Engineer: What surface of the target does this binder cover?

Analyst: A mostly helical patch, with adjoining loops, on a bacterial YozE SAM-like domain-containing protein. It mixes histidines and charged side chains with some hydrophobic ones. Every structure and binding change here is computed from a model of the interface, not measured.

Engineer: The target sequence is: MFEGEIQSCATRFHELLALDHSQREPWGSRHGLAFATYALQHPGAFPAATLDRSWIALHRIYGCGDDPGRVFERFRREGNRARWDSPPRPTPPEQFPRVTIADLANFEAETYAEMLDQWARATLDWYEKRKT

The starting minibinder, 91 residues long, is: HLFGADLTPAEQEELYRELAAEFRRIAREAFARYPDASPEEVEEVAETVSRNSALFVLRNDPHDAEITGPGNPVAVDAFRLYAVRELEARQ

Predicted complex (target, then binder):
Amino acid sequence: MFEGEIQSCATRFHELLALDHSQREPWGSRHGLAFATYALQHPGAFPAATLDRSWIALHRIYGCGDDPGRVFERFRREGNRARWDSPPRPTPPEQFPRVTIADLANFEAETYAEMLDQWARATLDWYEKRKT
Amino acid sequence: HLFGADLTPAEQEELYRELAAEFRRIAREAFARYPDASPEEVEEVAETVSRNSALFVLRNDPHDAEITGPGNPVAVDAFRLYAVRELEARQ
């Protein structure tokens, strides 16, 4: 039972989304990556289509080396019609992820981009350990 | 719908207008709890935050506005926090 930890993560996510709504840097332009990472760590809270797009985003960016801006621009243009050369989304691991939104501290402008990158990479690594 | 790719400019404009109207309504409801804010400030902030948030949805998830837009309680809570902070900064 993880209700207390889930509530803490959800409160942090609300604060991050509020920053994203302002469209200010460094938060606004990184919304897609932050959302995808959060959704994959909370799969019970999002529709399967959202989780599948989030998985594709992380896999394309960190597994294939695609440019994040181009990945999310394609999602904006094509939505669910986009076709990607990515494997299906793995089953989420049973263990807790070692890096969560709580580790992004207060989303400070000077460190946010690096901490988000670390969180997203860790999330892909967390999922992919189950593939082998 | 689109020619296999994106919303047309007309569809984007309609989505923007609908999103901005919904966000403006939510902002005005939230601002009712700030009786000391002048009507002019309330209107100016409501216009600003509704425009910014409509653009946020359009720029990020125009095909999934149900998830990131004002139809989703999580998105509404995040928007309300944004809007209130913007009004408070003007006080």

How do they fit together?

Analyst: Binder F23, S53, F56, F79 and Y82 gather around target H21. Along the binder's fourth helix, A78 meets target L17, L81 lies against target E15 and A18, and E86 pairs with target R24. From the third helix, I67 rests on target F35 and T50.

Engineer: Call the best design so far the template, and take each mutant as built on it. Explain what E86L does to binding.

Analyst: It is predicted to impair binding severely. The binder's glutamate forms a salt bridge with target R24, whereas leucine finds no lasting partner. Losing that charge pair is the likely cause. The starting design remains the template.

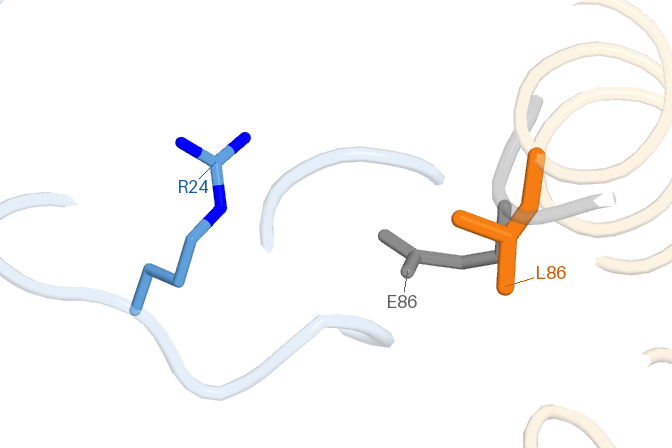
E86L beside target R24, with the old side chain gray, the new one orange and target residues blue. Dashes in these pictures mark polar contacts in a single prediction; a bond that most other predictions lack is treated as absent in the text.

Engineer: I need a binder at least as good as the template. Does H63E/D64E clear that bar?

Analyst: Yes, it surpasses it in the prediction and becomes the template. In the third helix, binder position 63 exchanges contact with target G79 for a hydrogen bond to N80. Position 64 gives up a salt bridge with target R53 to hydrogen-bond with H31 and lie against H31 and F35. Glutamate's longer reach at 64 may help, but neither replacement can take the credit alone.

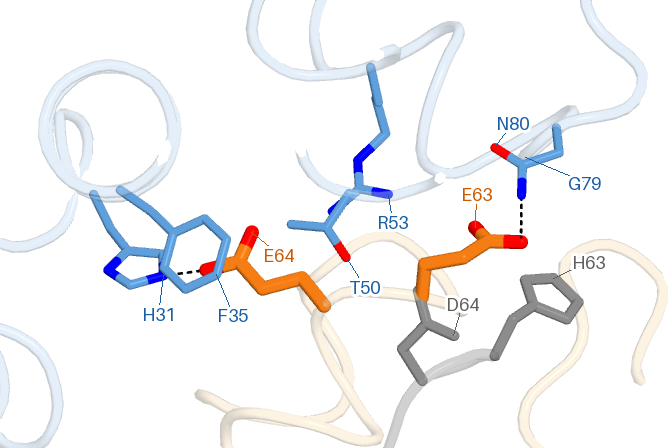
H63E/D64E near target H31, F35, R53 and N80, with the old binder laid onto the new pose.

Engineer: Estimate whether A5Q/F56Y improves, impairs or maintains binding.

Analyst: It likely impairs it, by the model, so the template stays. Binder A5, in a loop, touches target R77 and E78; glutamine loses E78 but hydrogen-bonds to the R77 backbone. In the second helix, Y56 meets target D20, H21 and H31 just as phenylalanine does. These contacts don't clearly explain the decline.

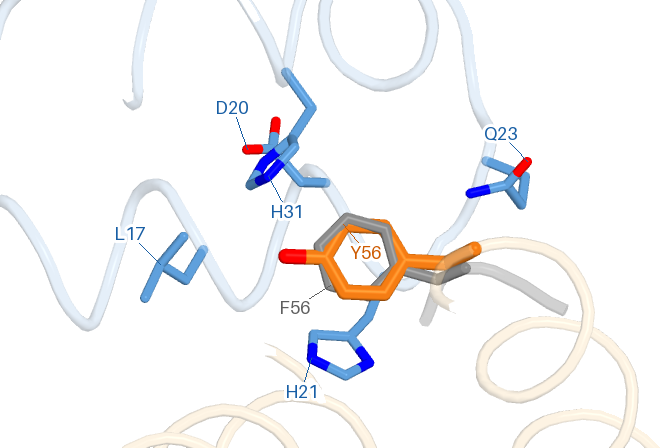
F56Y among target L17, D20, H21, Q23 and H31.

Engineer: Would F23Y count as an affinity-maturing replacement?

Analyst: Yes, predicted affinity rises, and Y23 joins the template. In the binder's first helix, phenylalanine rests against target H21, while tyrosine only grazes it in this model. Elsewhere, binder N52 gains contact with target Q23, and binder T68 with target F35. The benefit may therefore be indirect, since the added hydroxyl shows no bond to the target.

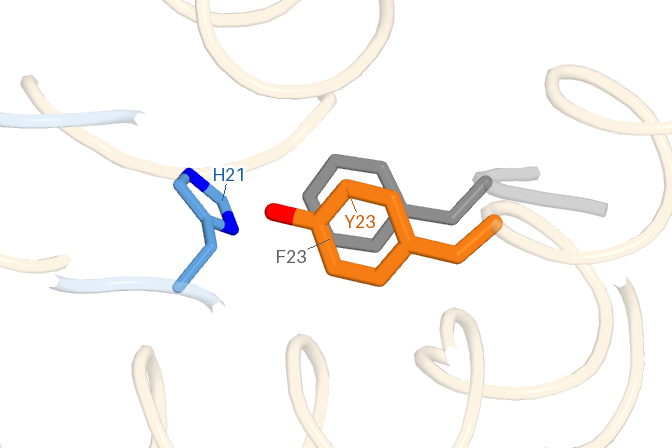
F23Y next to target H21.

Engineer: Would N52S/E63S strengthen the binder's grip?

Analyst: No, modelled binding stays roughly where it is, and the template is unchanged. Binder position 52, in the second helix, goes from touching target Q23 to hydrogen-bonding with it and with the backbone of H21 and S22. Position 63 loses its bond to target N80 and merely brushes T50 and R53. A gain and a loss may be cancelling.

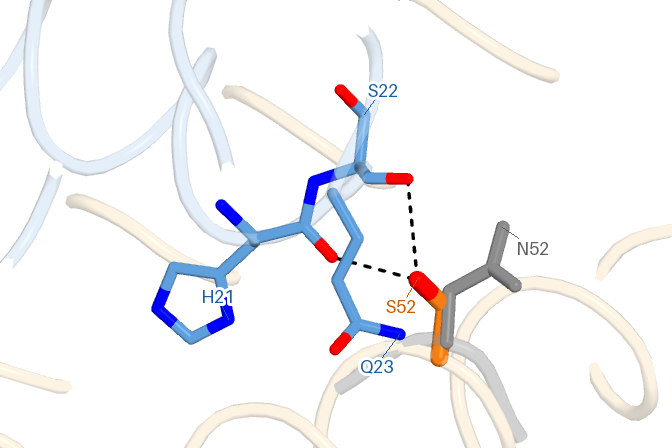
N52S alongside target H21, S22 and Q23.

Engineer: True or false: relative to the template, F56Q/A78L would favor binding.

Analyst: False; it is predicted to disfavor binding strongly. In the template, binder F56 lies against target D20, H21 and H31, and binder A78 against target H14 and L17. The mutant cannot be placed reliably, so its contacts are unknown. Losing the ring, crowding the alanine's site, or both could be responsible.

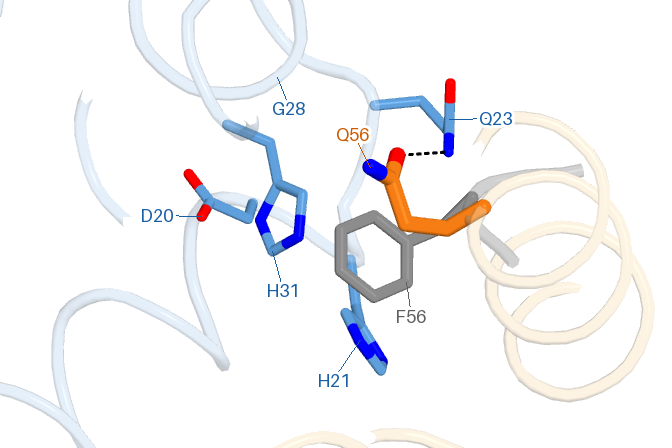
F56Q with target D20, H21, Q23, G28 and H31.

Engineer: Explain what N60L/V74E does to binding.

Analyst: It enhances predicted binding, and both replacements enter the template. Before and after, binder loop position 60 only skims target H31 and R76, and position 74, in the fourth helix, hardly reaches target H14. Binder F56 gains packing against target Q23, while binder A5, N52 and T68 lose contacts. None of that readily accounts for the improvement.

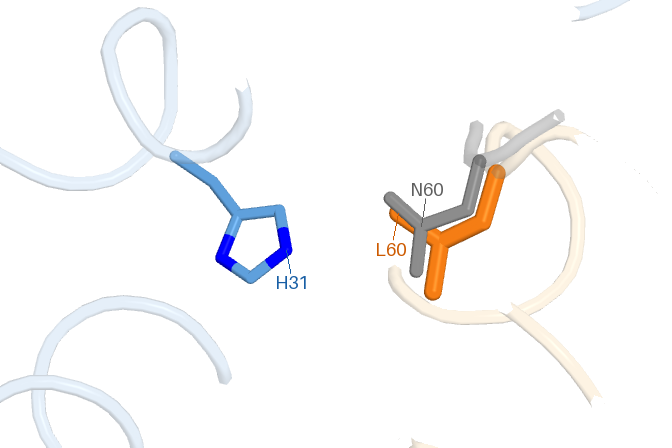
N60L near target H31.

Engineer: I need to match the template at least. Does F79I manage that?

Analyst: No, its computed binding falls short. Either side chain reaches target H21 from the fourth helix. However, binder Y23, which sits against H21 in the current template, loses that contact, and binder D61 leaves target F75. The flat ring may support the surrounding packing better than branched isoleucine.

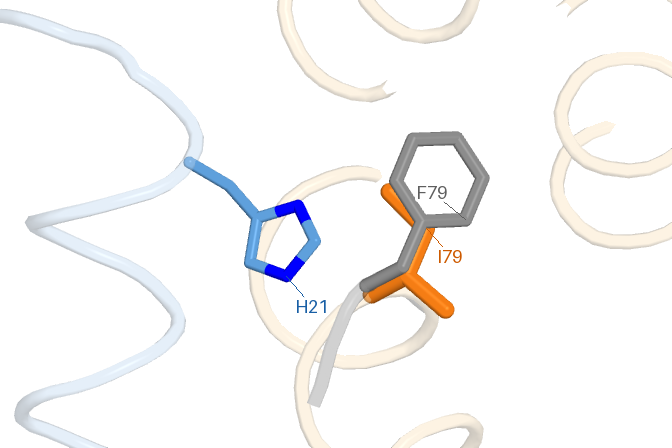
F79I beside target H21.

Engineer: What is your estimate for A78K: improved, impaired or maintained binding?

Analyst: Greatly impaired, in the prediction. Lysine still meets target H14 and L17, as alanine does, but binder Y23 loses its packing with target H21, and binder E64 with target H31. A long, charged side chain probably fits poorly against the target's leucine and disturbs the wider interface.

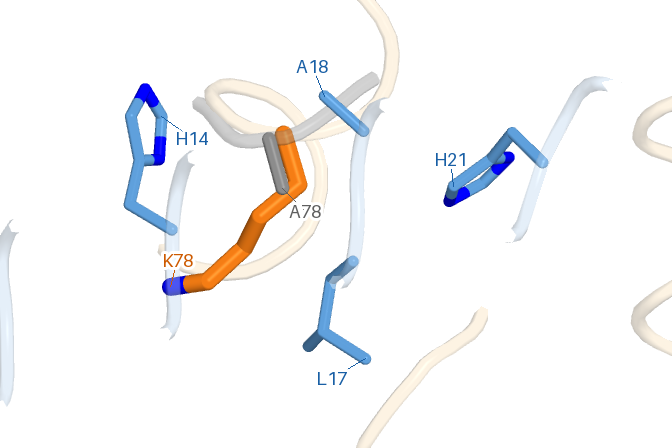
A78K among target H14, L17, A18 and H21.

Engineer: Would L81K/E86F mature affinity?

Analyst: No, it sharply erodes expected affinity. Binder position 81 keeps target E15 but loses A18, phenylalanine cannot replace the salt bridge to target R24, and the binder shifts position. The result resembles E86L, so the lysine's own effect is unclear.

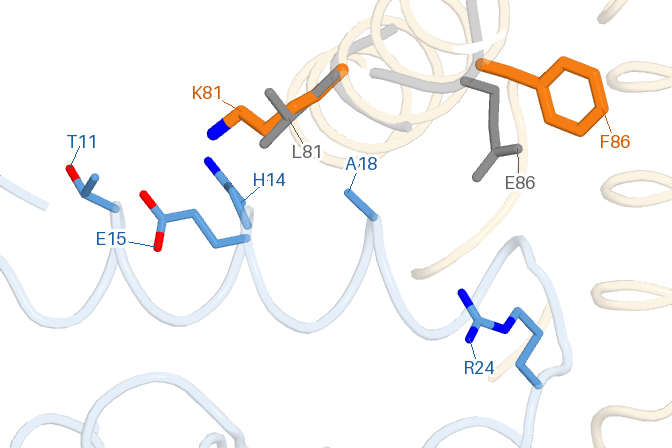
L81K/E86F with target E15, A18 and R24.

Engineer: Would L60K/E86M tighten the hold on the target?

Analyst: No, the modelled hold is far weaker. Binder K60 hydrogen-bonds to target H31, which leucine scarcely reaches, but M86 has no stable contact, and some packing around target H21, Q23 and H31 disappears. The missing bridge to target R24 plausibly outweighs anything the new bond adds.

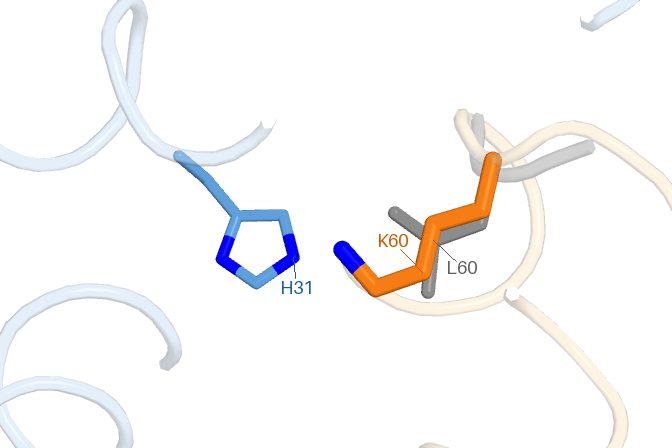
L60K next to target H31.

Engineer: True or false: E64A would favor binding over the template.

Analyst: False; the prediction has it disfavoring binding. Binder E64 hydrogen-bonds to target H31 and lies against H31 and F35, while alanine keeps none of this. Binder R59 also loses its bond to target Q23. The site seems to reward both reach and a polar tip.

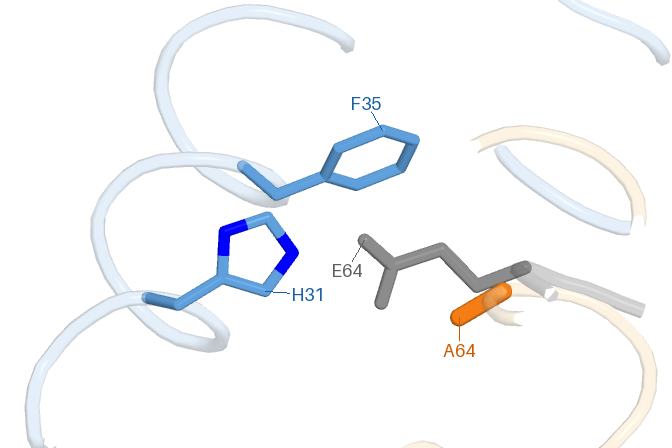
E64A near target H31 and F35.

Engineer: What does F79L/E86R do to binding?

Analyst: It impairs computed binding heavily. Binder position 79 comes away from target H21, position 86 from target R24, and the pose moves. Arginine could repel R24, but neutral replacements there also accompany large losses, so repulsion isn't needed as an explanation. The leucine's share can't be separated.

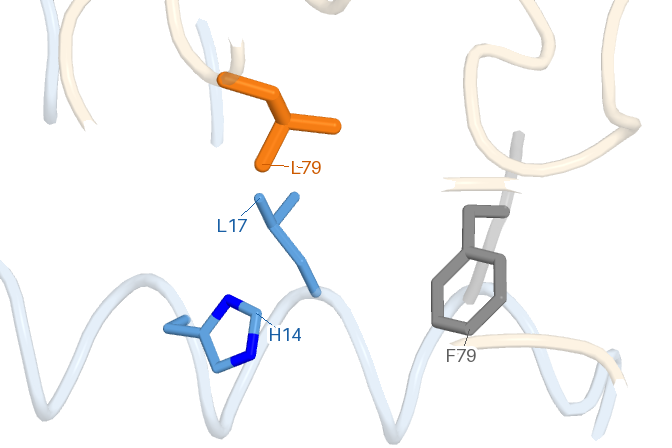
F79L with target H14 and L17, the old binder laid onto the new pose.

Engineer: Is F56L/F79I at least as good as the template?

Analyst: No, it is predicted to fall far short. Binder L56 keeps target D20, H21 and H31 but loses Q23, while I79 still touches target H21. The drop exceeds that of F79I alone, suggesting that removing the ring at 56 adds to the cost.

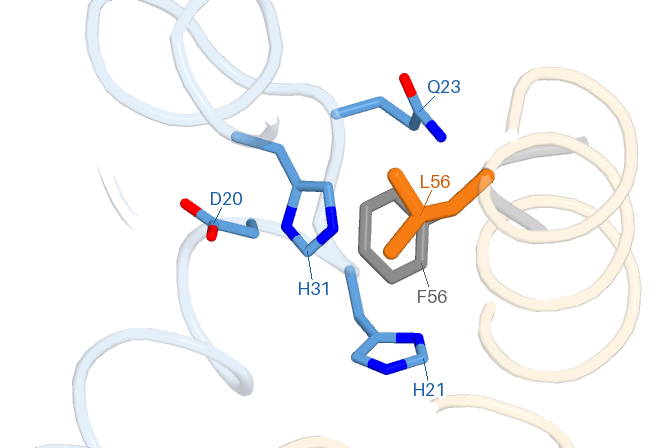
F56L among target D20, H21, Q23 and H31.

Engineer: Do you expect F56H to improve, impair or maintain binding?

Analyst: I expect it to impair binding. Histidine retains the contacts with target D20, H21 and H31 and hydrogen-bonds to Q23. Yet binder Y23, E64 and A78 lose packing with target H21, H31 and H14, respectively. A smaller, more polar ring may seat the binder less well despite that bond.

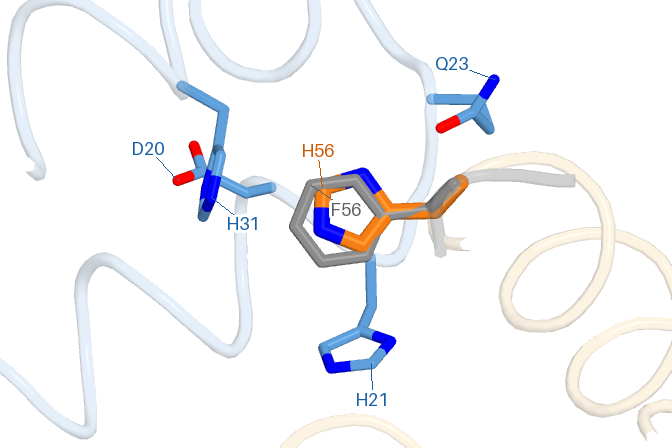
F56H beside target D20, H21, Q23 and H31.

Engineer: Is F56L by itself affinity-maturing?

Analyst: No, it erodes predicted affinity, though less than when paired with F79I. Binder L56 holds on to target H21 and H31 but lets go of D20 and Q23, and binder E63 loses a salt bridge with target R53. Hydrophobicity alone apparently doesn't substitute for phenylalanine's broad face.

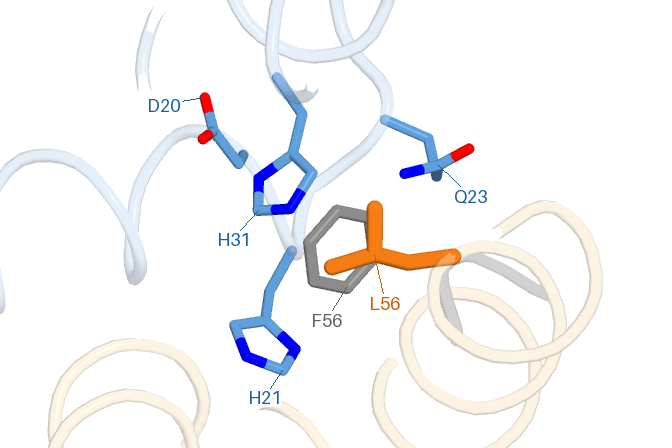
F56L with target D20, H21, Q23 and H31.

Engineer: Would S53D/R59H give a stronger grip?

Analyst: No, it greatly weakens the predicted grip. Both sit in the binder's second helix. Aspartate preserves serine's hydrogen bond and packing with target H21. Histidine loses arginine's bonds to target Q23 and the G28 backbone, and only brushes R76. Shorter reach at 59 or a new charge at 53 could be at fault; this mutant doesn't distinguish them.

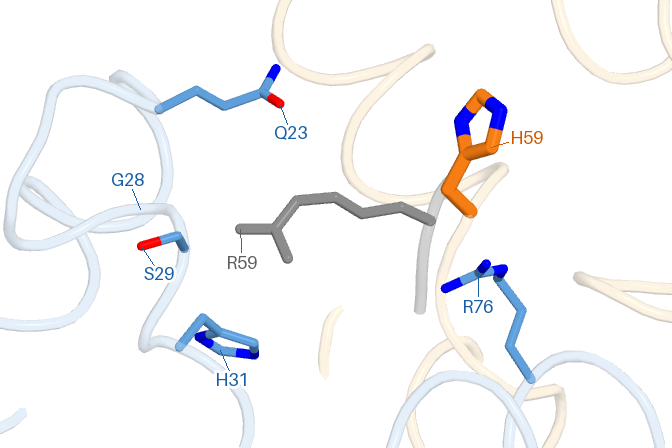
R59H near target Q23, G28, S29, H31 and R76.

Engineer: Which design comes out best overall?

Analyst: The one carrying F23Y/N60L/H63E/D64E/V74E. Its predicted binding is far better than the starting design's, and its interface is modelled with confidence.

Its sequence is: HLFGADLTPAEQEELYRELAAEYRRIAREAFARYPDASPEEVEEVAETVSRNSALFVLRLDPEEAEITGPGNPEAVDAFRLYAVRELEARQ

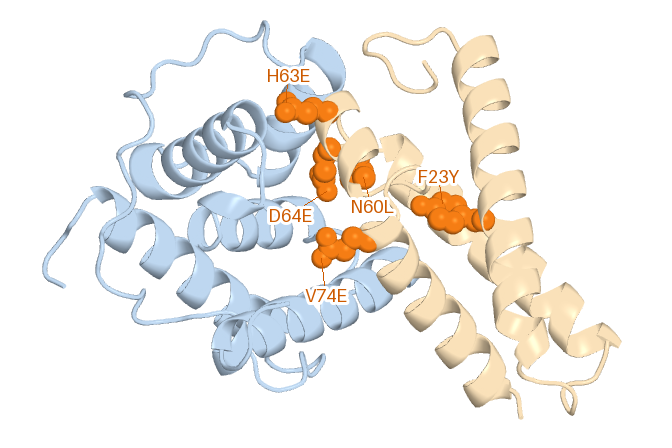
The final complex, with the target pale blue, the binder pale orange and side chains that differ from the start as orange spheres.

Engineer: What does this target want from a binder?

Analyst: The predictions favor aromatic side chains around target H21: tyrosine at binder position 23 and phenylalanine at 56 and 79. They also favor small alanine at 78 against target H14 and L17, glutamate at 64 reaching target H31 and F35, and glutamate at 86 facing target R24. Every mutant lacking that last charge pair fares far worse.

Binder S53 and R59 supply hydrogen bonds and look worth keeping, though they are only tested together, as are L60 and E74. The final model also pairs binder D61 and E63 with target R53, and binder R85 with target E15, while binder I67, L81 and Y82 add packing; their individual importance is unresolved.

The predictions argue against removing the negative charge at binder position 86, putting lysine at 78, trimming 64 to alanine, or exchanging the phenylalanines at 56 and 79 for aliphatic side chains. At 56, they prefer phenylalanine even over a polar ring that offers a hydrogen bond.